The target is a VRR-NUC domain-containing protein.

Target sequence (residues written without a prefix): MERERDIEKYLKAQVEEMGGLFMKFVSPGNDGVPDRIAIMPGGHVWFVELKTSKGRTTAIQEWQIEQLKKRDVPAIVVKGMIGARVFIETLRDEQDGLL

Starting antibody Fv (heavy chain H:, light chain L:, each numbered sequentially): VH: EVQLVESGGGLVQPGRSLRLSCTASGFTFSKYWMSWVRQAPGKGLEWVAEIRKRRRRYHTEYAESVKGRFTISRDDSKSIVYLQMNSLRTEDTALYYCTRDMIGALDDGTVNDNDDLVWGKGTTVTVSS VL: DIQMTQSPSSVSASVGDRVTITCRASQSVVHFLNWYQQKPGKAPKLLIYAASNLASGVPSRFSGSGSGTDFTLTISSLQPEDFASYFCQQFNSAPYTFGGGTKVEME

A model of the two together, with the target as the first chain:
């Protein structure tokens, strides 16, 4: 059974292996903000909304992600172990200058 | 409906070349990594090659058994993935399947319920004298 | 290369039986392991992805478990349509190797 904590554990381990930080993000009074932040070497920051494979984003979560994107701040929904794998591949490609 | 239709199989002599095609429909082809998997008669499954999407610079990987002889490529405008098979050997005799991978769908980090891995029906390659 | 050792190579079972199939990876593949069903003359069909996730349209009698190197596919109550061959595949790193397969056949 896929659990959010297993997905988070994988992301945290991979982000830390790359020299980054993977943290919970909380903004009281601002519903729907992404619940994680990935801080990568070189000052690259990603806001991450973490979901299991069966999870769905709400309208307020989608709105918050769009607000970040409008300000050129990377924000992404990571869904399941597969989504986590893809996000980590994206971070590696950025670090290597391939994106 | 997601479909993968392989073609280009046939009977060829050892040392010759053959190109397989896999035509994709029912999904946004350019978003996905694609692979070839083969199955010799009465045998198990063997992964052959993958090709990633344009955002990943069409990066390719190959099984050791085909490295240097096979080339995977794709044409996103036609939604076709190819497998160029050179210097064919009798041990390359198999049913060749095209597959749509799950990993490559996620430029934006989102996996939909319909992004499952998909197999084509296969095309038969027979390499014999 | 990551070798996948699948066991048993075959099992004789009756309708209603619980069937357990295992795959062991030569090194950790985390959760990146799929299970497939293949019937004679047909393409493989995805059953379980990323170790434990049931694929669309697959009956709940199928379940997957495990992480790292040891993985299990379980059929809780075998049905007539479940007599088939089953394969695992790791997709942690290329080459994305398959297990050797398990044939589930009628006793």
């Amino acid at each position: 059974m896929e659990r959010e904590r297993d997905i988070e554990k994988y992301l945290k381990a991979q982000v830390e292996e790359m020299g980054g930080l993977f943290m919970k993000f909380v903004s009281p009074g601002n519903d729907g903000v992404p619940d994680r932040i990935a801080i990568m070497p070189g000052g690259h920051v990603w806001f991450v909304e973490l979901k299991t494979s069966k999870g769905r984003t709400t309208a307020i979560q989608e709105w918050q992600i769009e607000q970040l994107k409008k300000r050129d701040v990377p924000a992404i929904v990571v869904k399941g172990m597969i989504g986590a794998r893809v996000f980590i591949e994206t971070l590696r490609d950025e670090q290597d200058g391939l994106l | 409906e997601v479909q993968l239709v392989e073609s280009g199989g046939g009977l060829v002599q050892p040392g010759r070349s053959l190109r397989l095609s896999c035509t994709a429909s029912g999904f946004t082809f350019s978003k996905y990594w694609m692979s070839w998997v083969r199955q010799a008669p009465g045998k198990g499954l063997e992964w052959v090659a993958e090709i990633r999407k344009r955002r990943r610079r069409y990066h390719t990987e190959y099984a050791e058994s085909v490295k240097g002889r096979f080339t995977i490529s794709r044409d996103d405008s036609k939604s076709i993935v190819y497998l160029q098979m050179n210097s064919l050997r009798t041990e390359d005799t198999a049913l060749y399947y095209c597959t749509r991978d799950m990993i490559g769908a996620l430029d934006d980090g989102t996996v939909n319920d319909n992004d499952d891995l998909v197999w084509g029906k296969g095309t038969t390659v027979t390499v014999s004298s | 290369d990551i070798q996948m050792t699948q066991s048993p190579s075959s099992v004789s079972a009756s309708v209603g039986d619980r069937v357990t199939i295992t795959c062991r990876a030569s090194q950790s593949v985390v959760h990146f392991l799929n299970w497939y069903q293949q019937k004679p003359g047909k393409a493989p069909k995805l059953l379980i992805y990323a170790a434990s996730n049931l694929a669309s349209g697959v009956p709940s009698r199928f379940s997957g478990s495990g992480s790292g190197t040891d993985f299990t596919l379980t059929i809780s109550s075998l049905q007539p349509e479940d007599f088939a061959s089953y394969f695992c595949q790791q997709f942690n790193s290329a080459p994305y190797t398959f297990g050797g397969g398990t044939k589930v056949e009628m006793e």

Every structure here, and every verdict on whether binding rises, falls or holds, is computed rather than measured.

## Round 1: L:F32 and L:N92

What happens with L:F32→L and L:N92→Q?

Prediction: Computed binding drops sharply, and the antibody cannot be placed reliably. L:F32 lay against target residues Y10, M81 and R85, while the L:N92 backbone hydrogen-bonded to R85. Leucine may be too small to replace the ring, though this pair alone cannot assign blame. The start remains the incumbent.

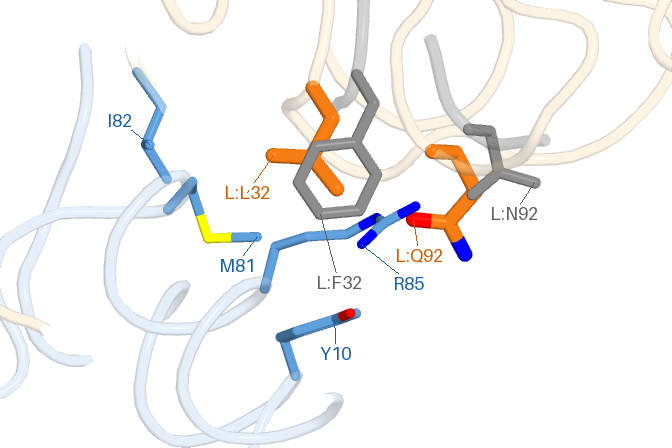
L:F32→L and L:N92→Q, with old side chains gray, new ones orange, and target residues Y10, M81, I82 and R85 blue. Dashes in these pictures mark polar contacts in a single prediction; only those that persist from model to model count as bonds in the text.

## Round 2: L:V30

How does L:V30→Y fare?

Prediction: It ranks about level and is not kept. Valine grazed Y10 and M81, whereas tyrosine rests against Y10. Elsewhere, H:R57 meets L98, and H:R52 pairs with E89 but nears the like-charged R85, possibly offsetting the gains.

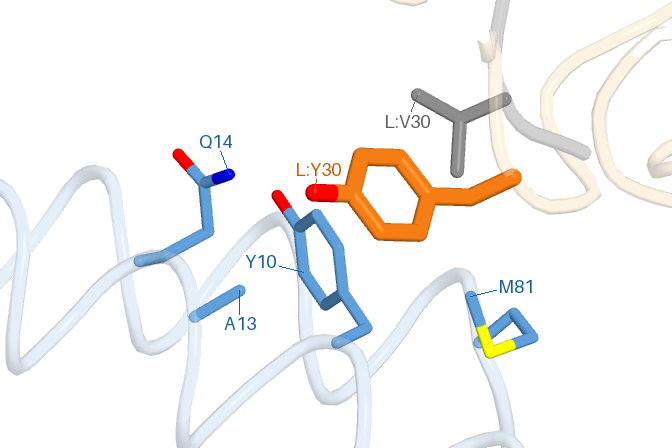
L:V30→Y near target Y10 and M81.

## Round 3: L:N92

What about L:N92→Q alone?

Prediction: Computed binding is essentially unchanged, and the incumbent stays. The hydrogen bond to R85 survives, as it uses backbone atoms. This points to L:F32→L as the likely source of the damage in round 1.

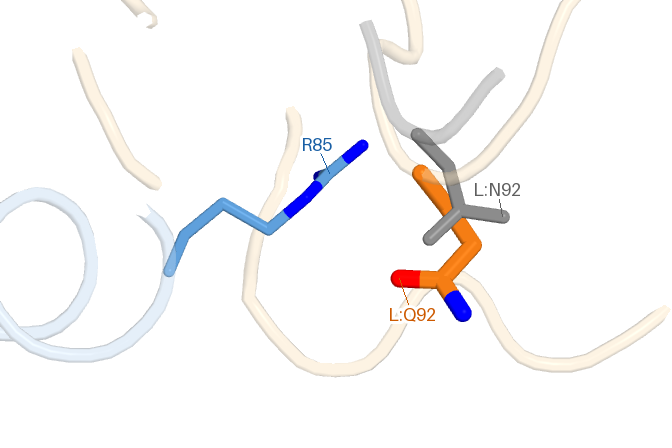
L:N92→Q beside target R85.

## Round 4: H:R56 and H:L106

Where do H:R56→L and H:L106→W lead?

Prediction: The result is roughly a tie, so neither is adopted. Leucine at H:56 still touches D93 but loses arginine's salt bridge to it and hydrogen bond to the E89 backbone. Tryptophan reaches I76, F87 and T90, where H:L106 only brushed V86. The added packing may balance the lost polar contacts.

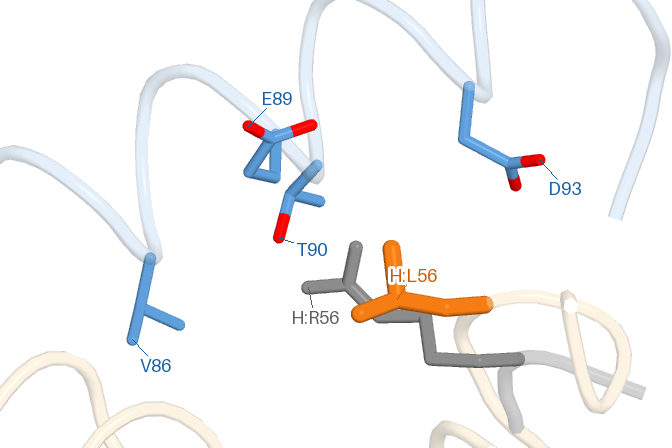
H:R56→L near target E89 and D93.

## Round 5: H:G104 and H:T110

What do H:G104→Y and H:T110→I do?

Prediction: Computed binding goes up, making this the incumbent. Tyrosine settles against V86, where glycine had no lasting contact, and isoleucine presses on V77, which threonine only skimmed. The pose shifts and H:V111 leaves I82. Covering more hydrophobic surface plausibly helps, though either substitution could be responsible.

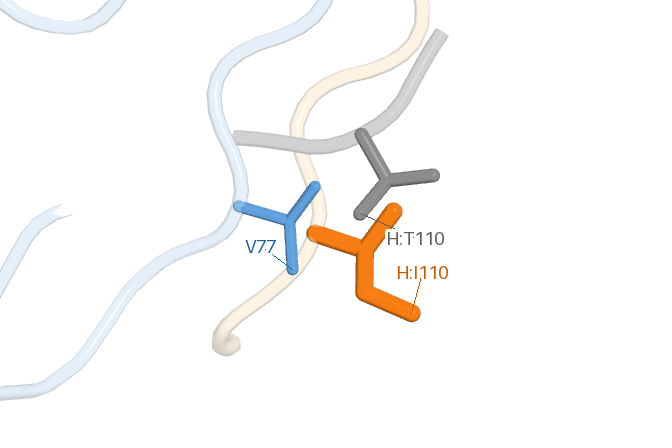
H:T110→I beside target V77.

## Round 6: H:L106

How does H:L106→T compare?

Prediction: It ranks higher and is carried forward. In the shifted pose, leucine lay against I76 and T90. Threonine instead hydrogen-bonds to T90 through its backbone, while H:I103 gains I82 and L:N53 bonds to S53. A smaller side chain may let the loop sit closer.

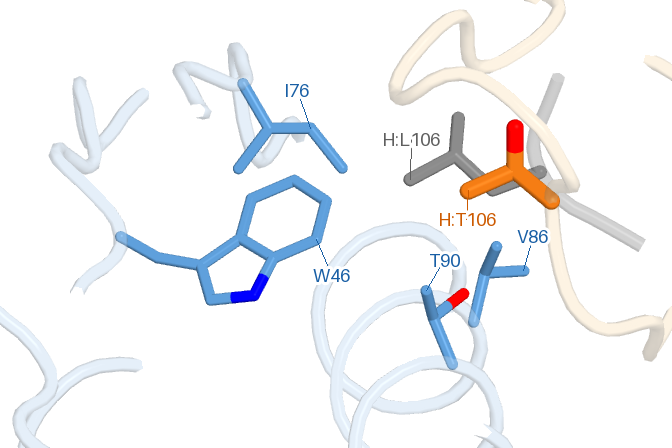
H:L106→T near target I76, V86 and T90.

## Round 7: H:T106 and L:H31

What follows from H:T106→A with L:H31→S?

Prediction: The calculation favors the pair, and both join the incumbent. Alanine keeps the backbone bond to T90, so that bond needs no threonine hydroxyl. Serine touches M81 as histidine did. H:R56 gains salt bridges to D93 and D96, while H:R54 loses its bridge to D96. The unchanged local contacts do not explain the gain.

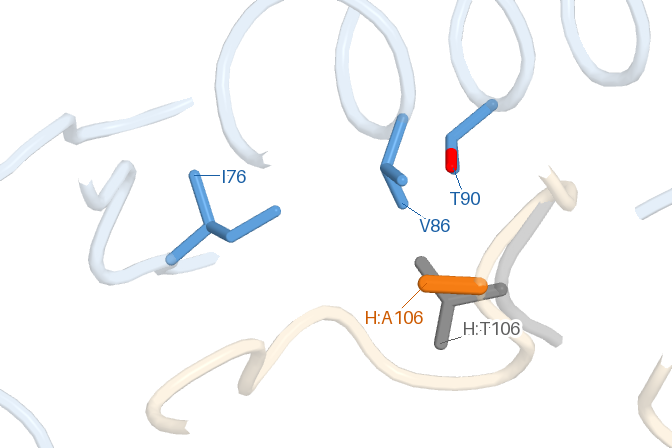
H:T106→A near target I76, V86 and T90.

## Round 8: H:G109 and H:N112

What is the effect of H:G109→W and H:N112→D?

Prediction: They are expected to hurt, and are dropped. Glycine made only glancing contacts, whereas tryptophan leans on K69 and bonds backbone to backbone with V77. Aspartate grazes I82, where asparagine had no stable partner. These added contacts leave the decline unexplained, although losing glycine's flexibility could strain the loop.

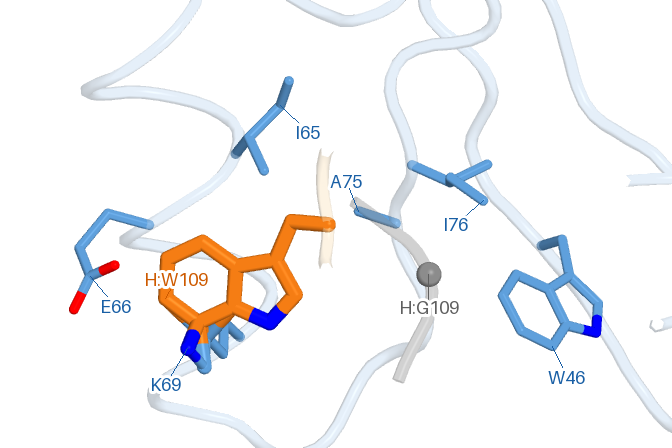
H:G109→W near target W46, K69 and I76.

## Round 9: H:A105

Does H:A105→Q change the ranking?

Prediction: The variant ranks lower, so alanine stays. Alanine sat against E89, but glutamine contacts D93 instead, and H:I103 loses I82. A short side chain seems to fit better against this target helix.

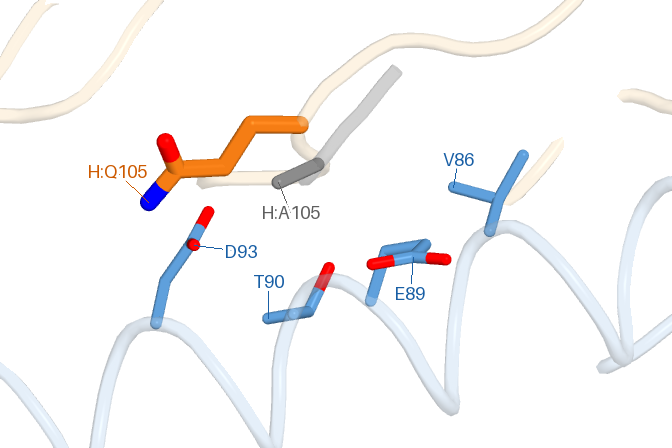
H:A105→Q near target E89 and D93.

## Round 10: L:F32 and L:F91

How do L:F32→E and L:F91→G perform?

Prediction: They are strongly disfavored and discarded, with no dependable pose emerging. The original rings covered Y10, M81, I82 and R85 between them. Glutamate puts charge by a largely hydrophobic patch and glycine removes a side chain, so much of that packing is probably lost.

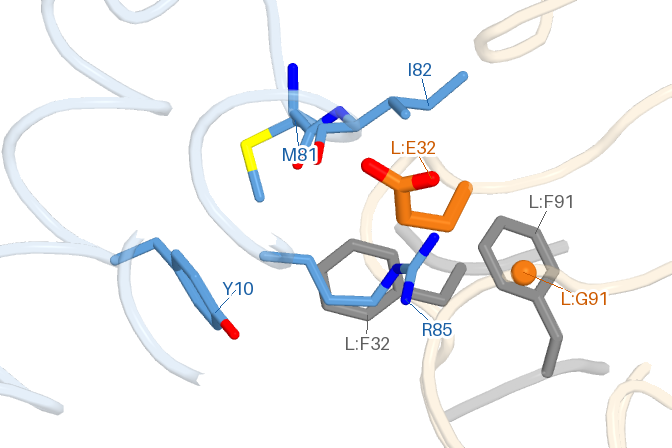
L:F32→E and L:F91→G with target Y10, M81, I82 and R85.

## Round 11: H:R55 and H:M102

What comes of H:R55→H plus H:M102→W?

Prediction: Computed binding falls steeply, and the incumbent holds. Histidine, shorter and mostly neutral, loses arginine's salt bridge to D93 and its contact with L98 and L99. Tryptophan keeps methionine's contact with I82 and adds R85, but H:I103 loses I82 and H:Y104 loses V86, which suggests crowding.

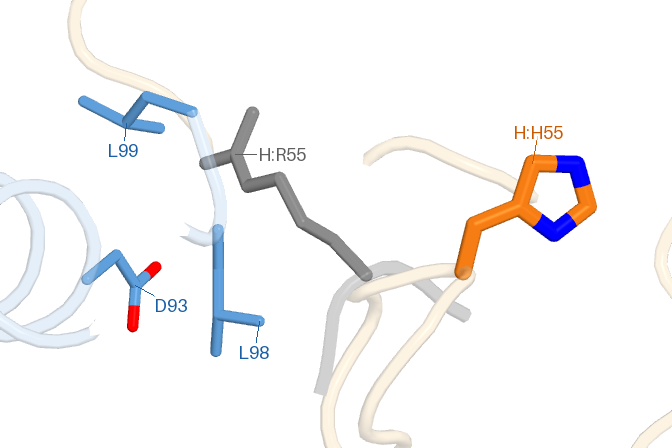
H:R55→H near target D93, L98 and L99.

## Round 12: H:Y104 and L:N53

Where do H:Y104→V and L:N53→A rank?

Prediction: They land far below the incumbent and are set aside. Valine scarcely reaches V86, which tyrosine covered, and alanine cannot make asparagine's hydrogen bonds to E2 and S53. Neighboring contacts with I82 and E89 also disappear. Either shortened side chain could account for the fall.

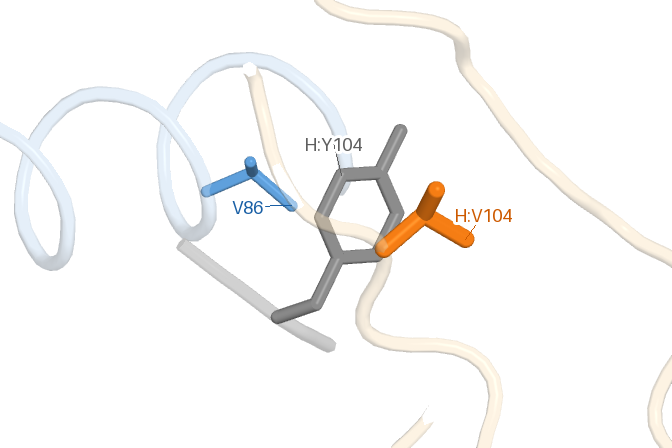
H:Y104→V beside target V86.

## Round 13: H:R56 and L:Y49

What happens with H:R56→K and L:Y49→H?

Prediction: The pair is expected to hurt badly and is not retained. Lysine keeps the charge and bridges to E89 and D93, but gives up arginine's contacts with D96 and L98. Histidine only brushes I82, where the framework tyrosine sat firmly. Similar chemistry apparently does not guarantee a similar fit.

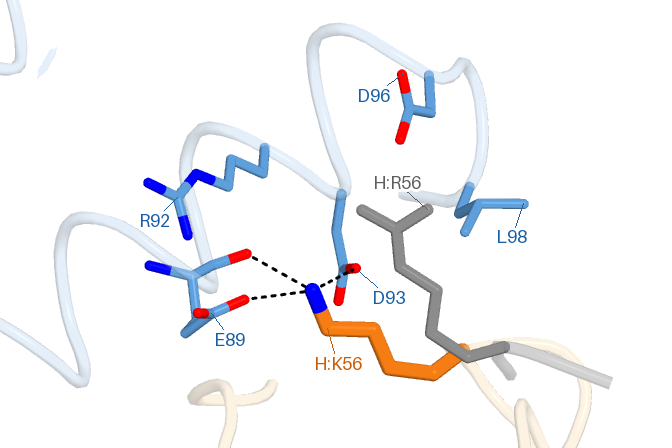
H:R56→K near target E89, D93, D96 and L98.

## Round 14: H:I103 and H:D107

How does the calculation treat H:I103→L with H:D107→G?

Prediction: Computed binding goes down, leaving the incumbent in place. Leucine keeps R85 but loses I82, perhaps because it branches differently. Glycine gives up a faint touch on L99 and may loosen the loop. Salt bridges also shuffle from H:R56 to H:R52 and H:R54, blurring the cause.

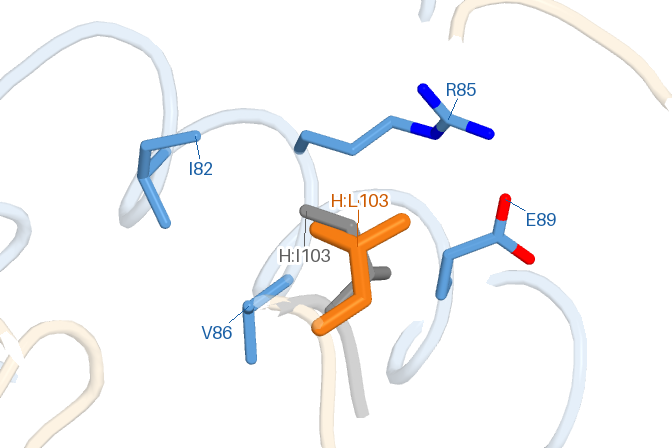
H:I103→L near target I82 and R85.

## Round 15: H:N114 and L:F32

What about H:N114→L together with L:F32→K?

Prediction: This ranks much lower, yields no trustworthy pose and is rejected. H:N114 only skimmed S53, K79, I82 and G83, so suspicion falls on replacing the ring with a positive charge beside R85. Every variant lacking L:F32 fares similarly, though each carries a second substitution.

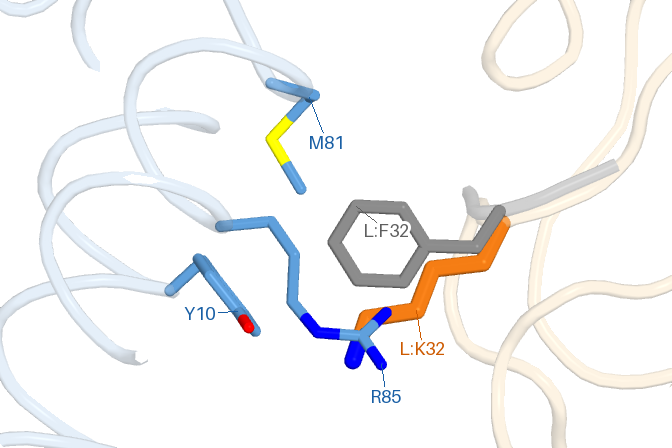
L:F32→K overlaid on the earlier design's pose, with target Y10, M81 and R85.

## Round 16: H:R52 and L:F91

How do H:R52→Y and L:F91→Q turn out?

Prediction: The calculation disfavors them, and neither is kept. Tyrosine loses arginine's slight contact with E89. Glutamine preserves the backbone bond to R85 but not the ring's packing against I82, which H:M102 also leaves. Uncovering I82 is a plausible cost, although salt bridges also move from H:R56 to H:R54.

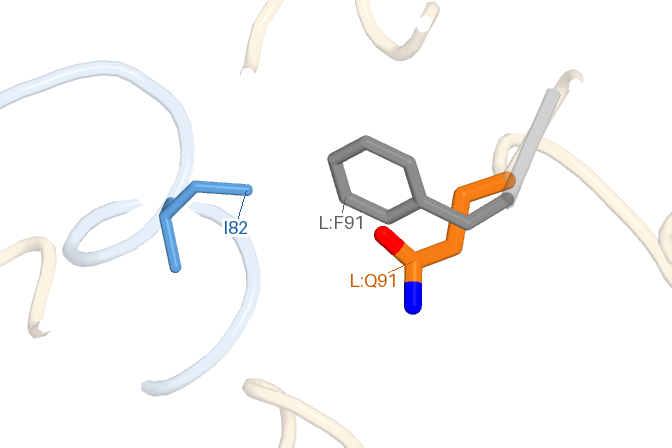
L:F91→Q beside target I82.

## The final design

The round 7 design is the overall best, with predicted binding far above the start and a confidently modelled interface. It carries H:G104→Y, H:L106→A, H:T110→I and L:H31→S.

Final sequence: VH: EVQLVESGGGLVQPGRSLRLSCTASGFTFSKYWMSWVRQAPGKGLEWVAEIRKRRRRYHTEYAESVKGRFTISRDDSKSIVYLQMNSLRTEDTALYYCTRDMIYAADDGIVNDNDDLVWGKGTTVTVSS VL: DIQMTQSPSSVSASVGDRVTITCRASQSVVSFLNWYQQKPGKAPKLLIYAASNLASGVPSRFSGSGSGTDFTLTISSLQPEDFASYFCQQFNSAPYTFGGGTKVEME

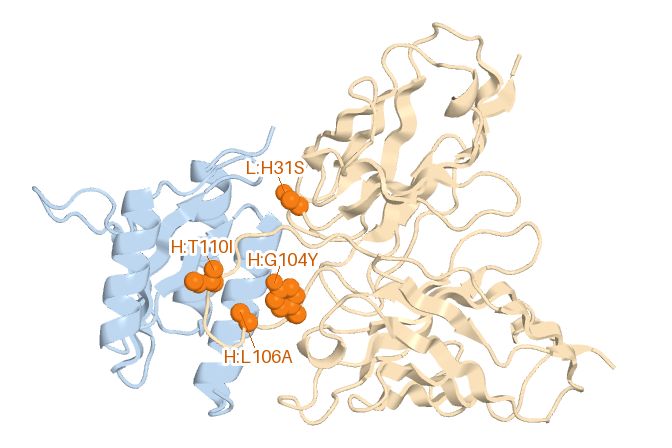
The final complex, with the target pale blue, the binder pale orange and side chains that differ from the start as orange spheres.

## What this target wants

The predictions favor aromatic and hydrophobic cover over Y10, M81, I82 and R85. L:F32 spans much of this patch, while L:Y49, L:A50, L:F91, H:M102 and H:I103 surround I82. The backbones of L:F91 and L:N92 hydrogen-bond to R85, and the latter position tolerates glutamine.

Along the helix from V86 to T90, the favored combination is a large ring at H:104 followed by small residues at H:105 and H:106. Farther on, arginines at H:55 and H:56 suit both the acidic D93 and D96 and the nonpolar L98 and L99. A polar side chain at L:53 serves E2 and S53.

Much of the evidence comes from paired substitutions, but the predictions argue against removing the light-chain rings, shortening those arginines or H:Y104, and adding bulk at H:102, H:105 or H:109, even where it creates new contacts.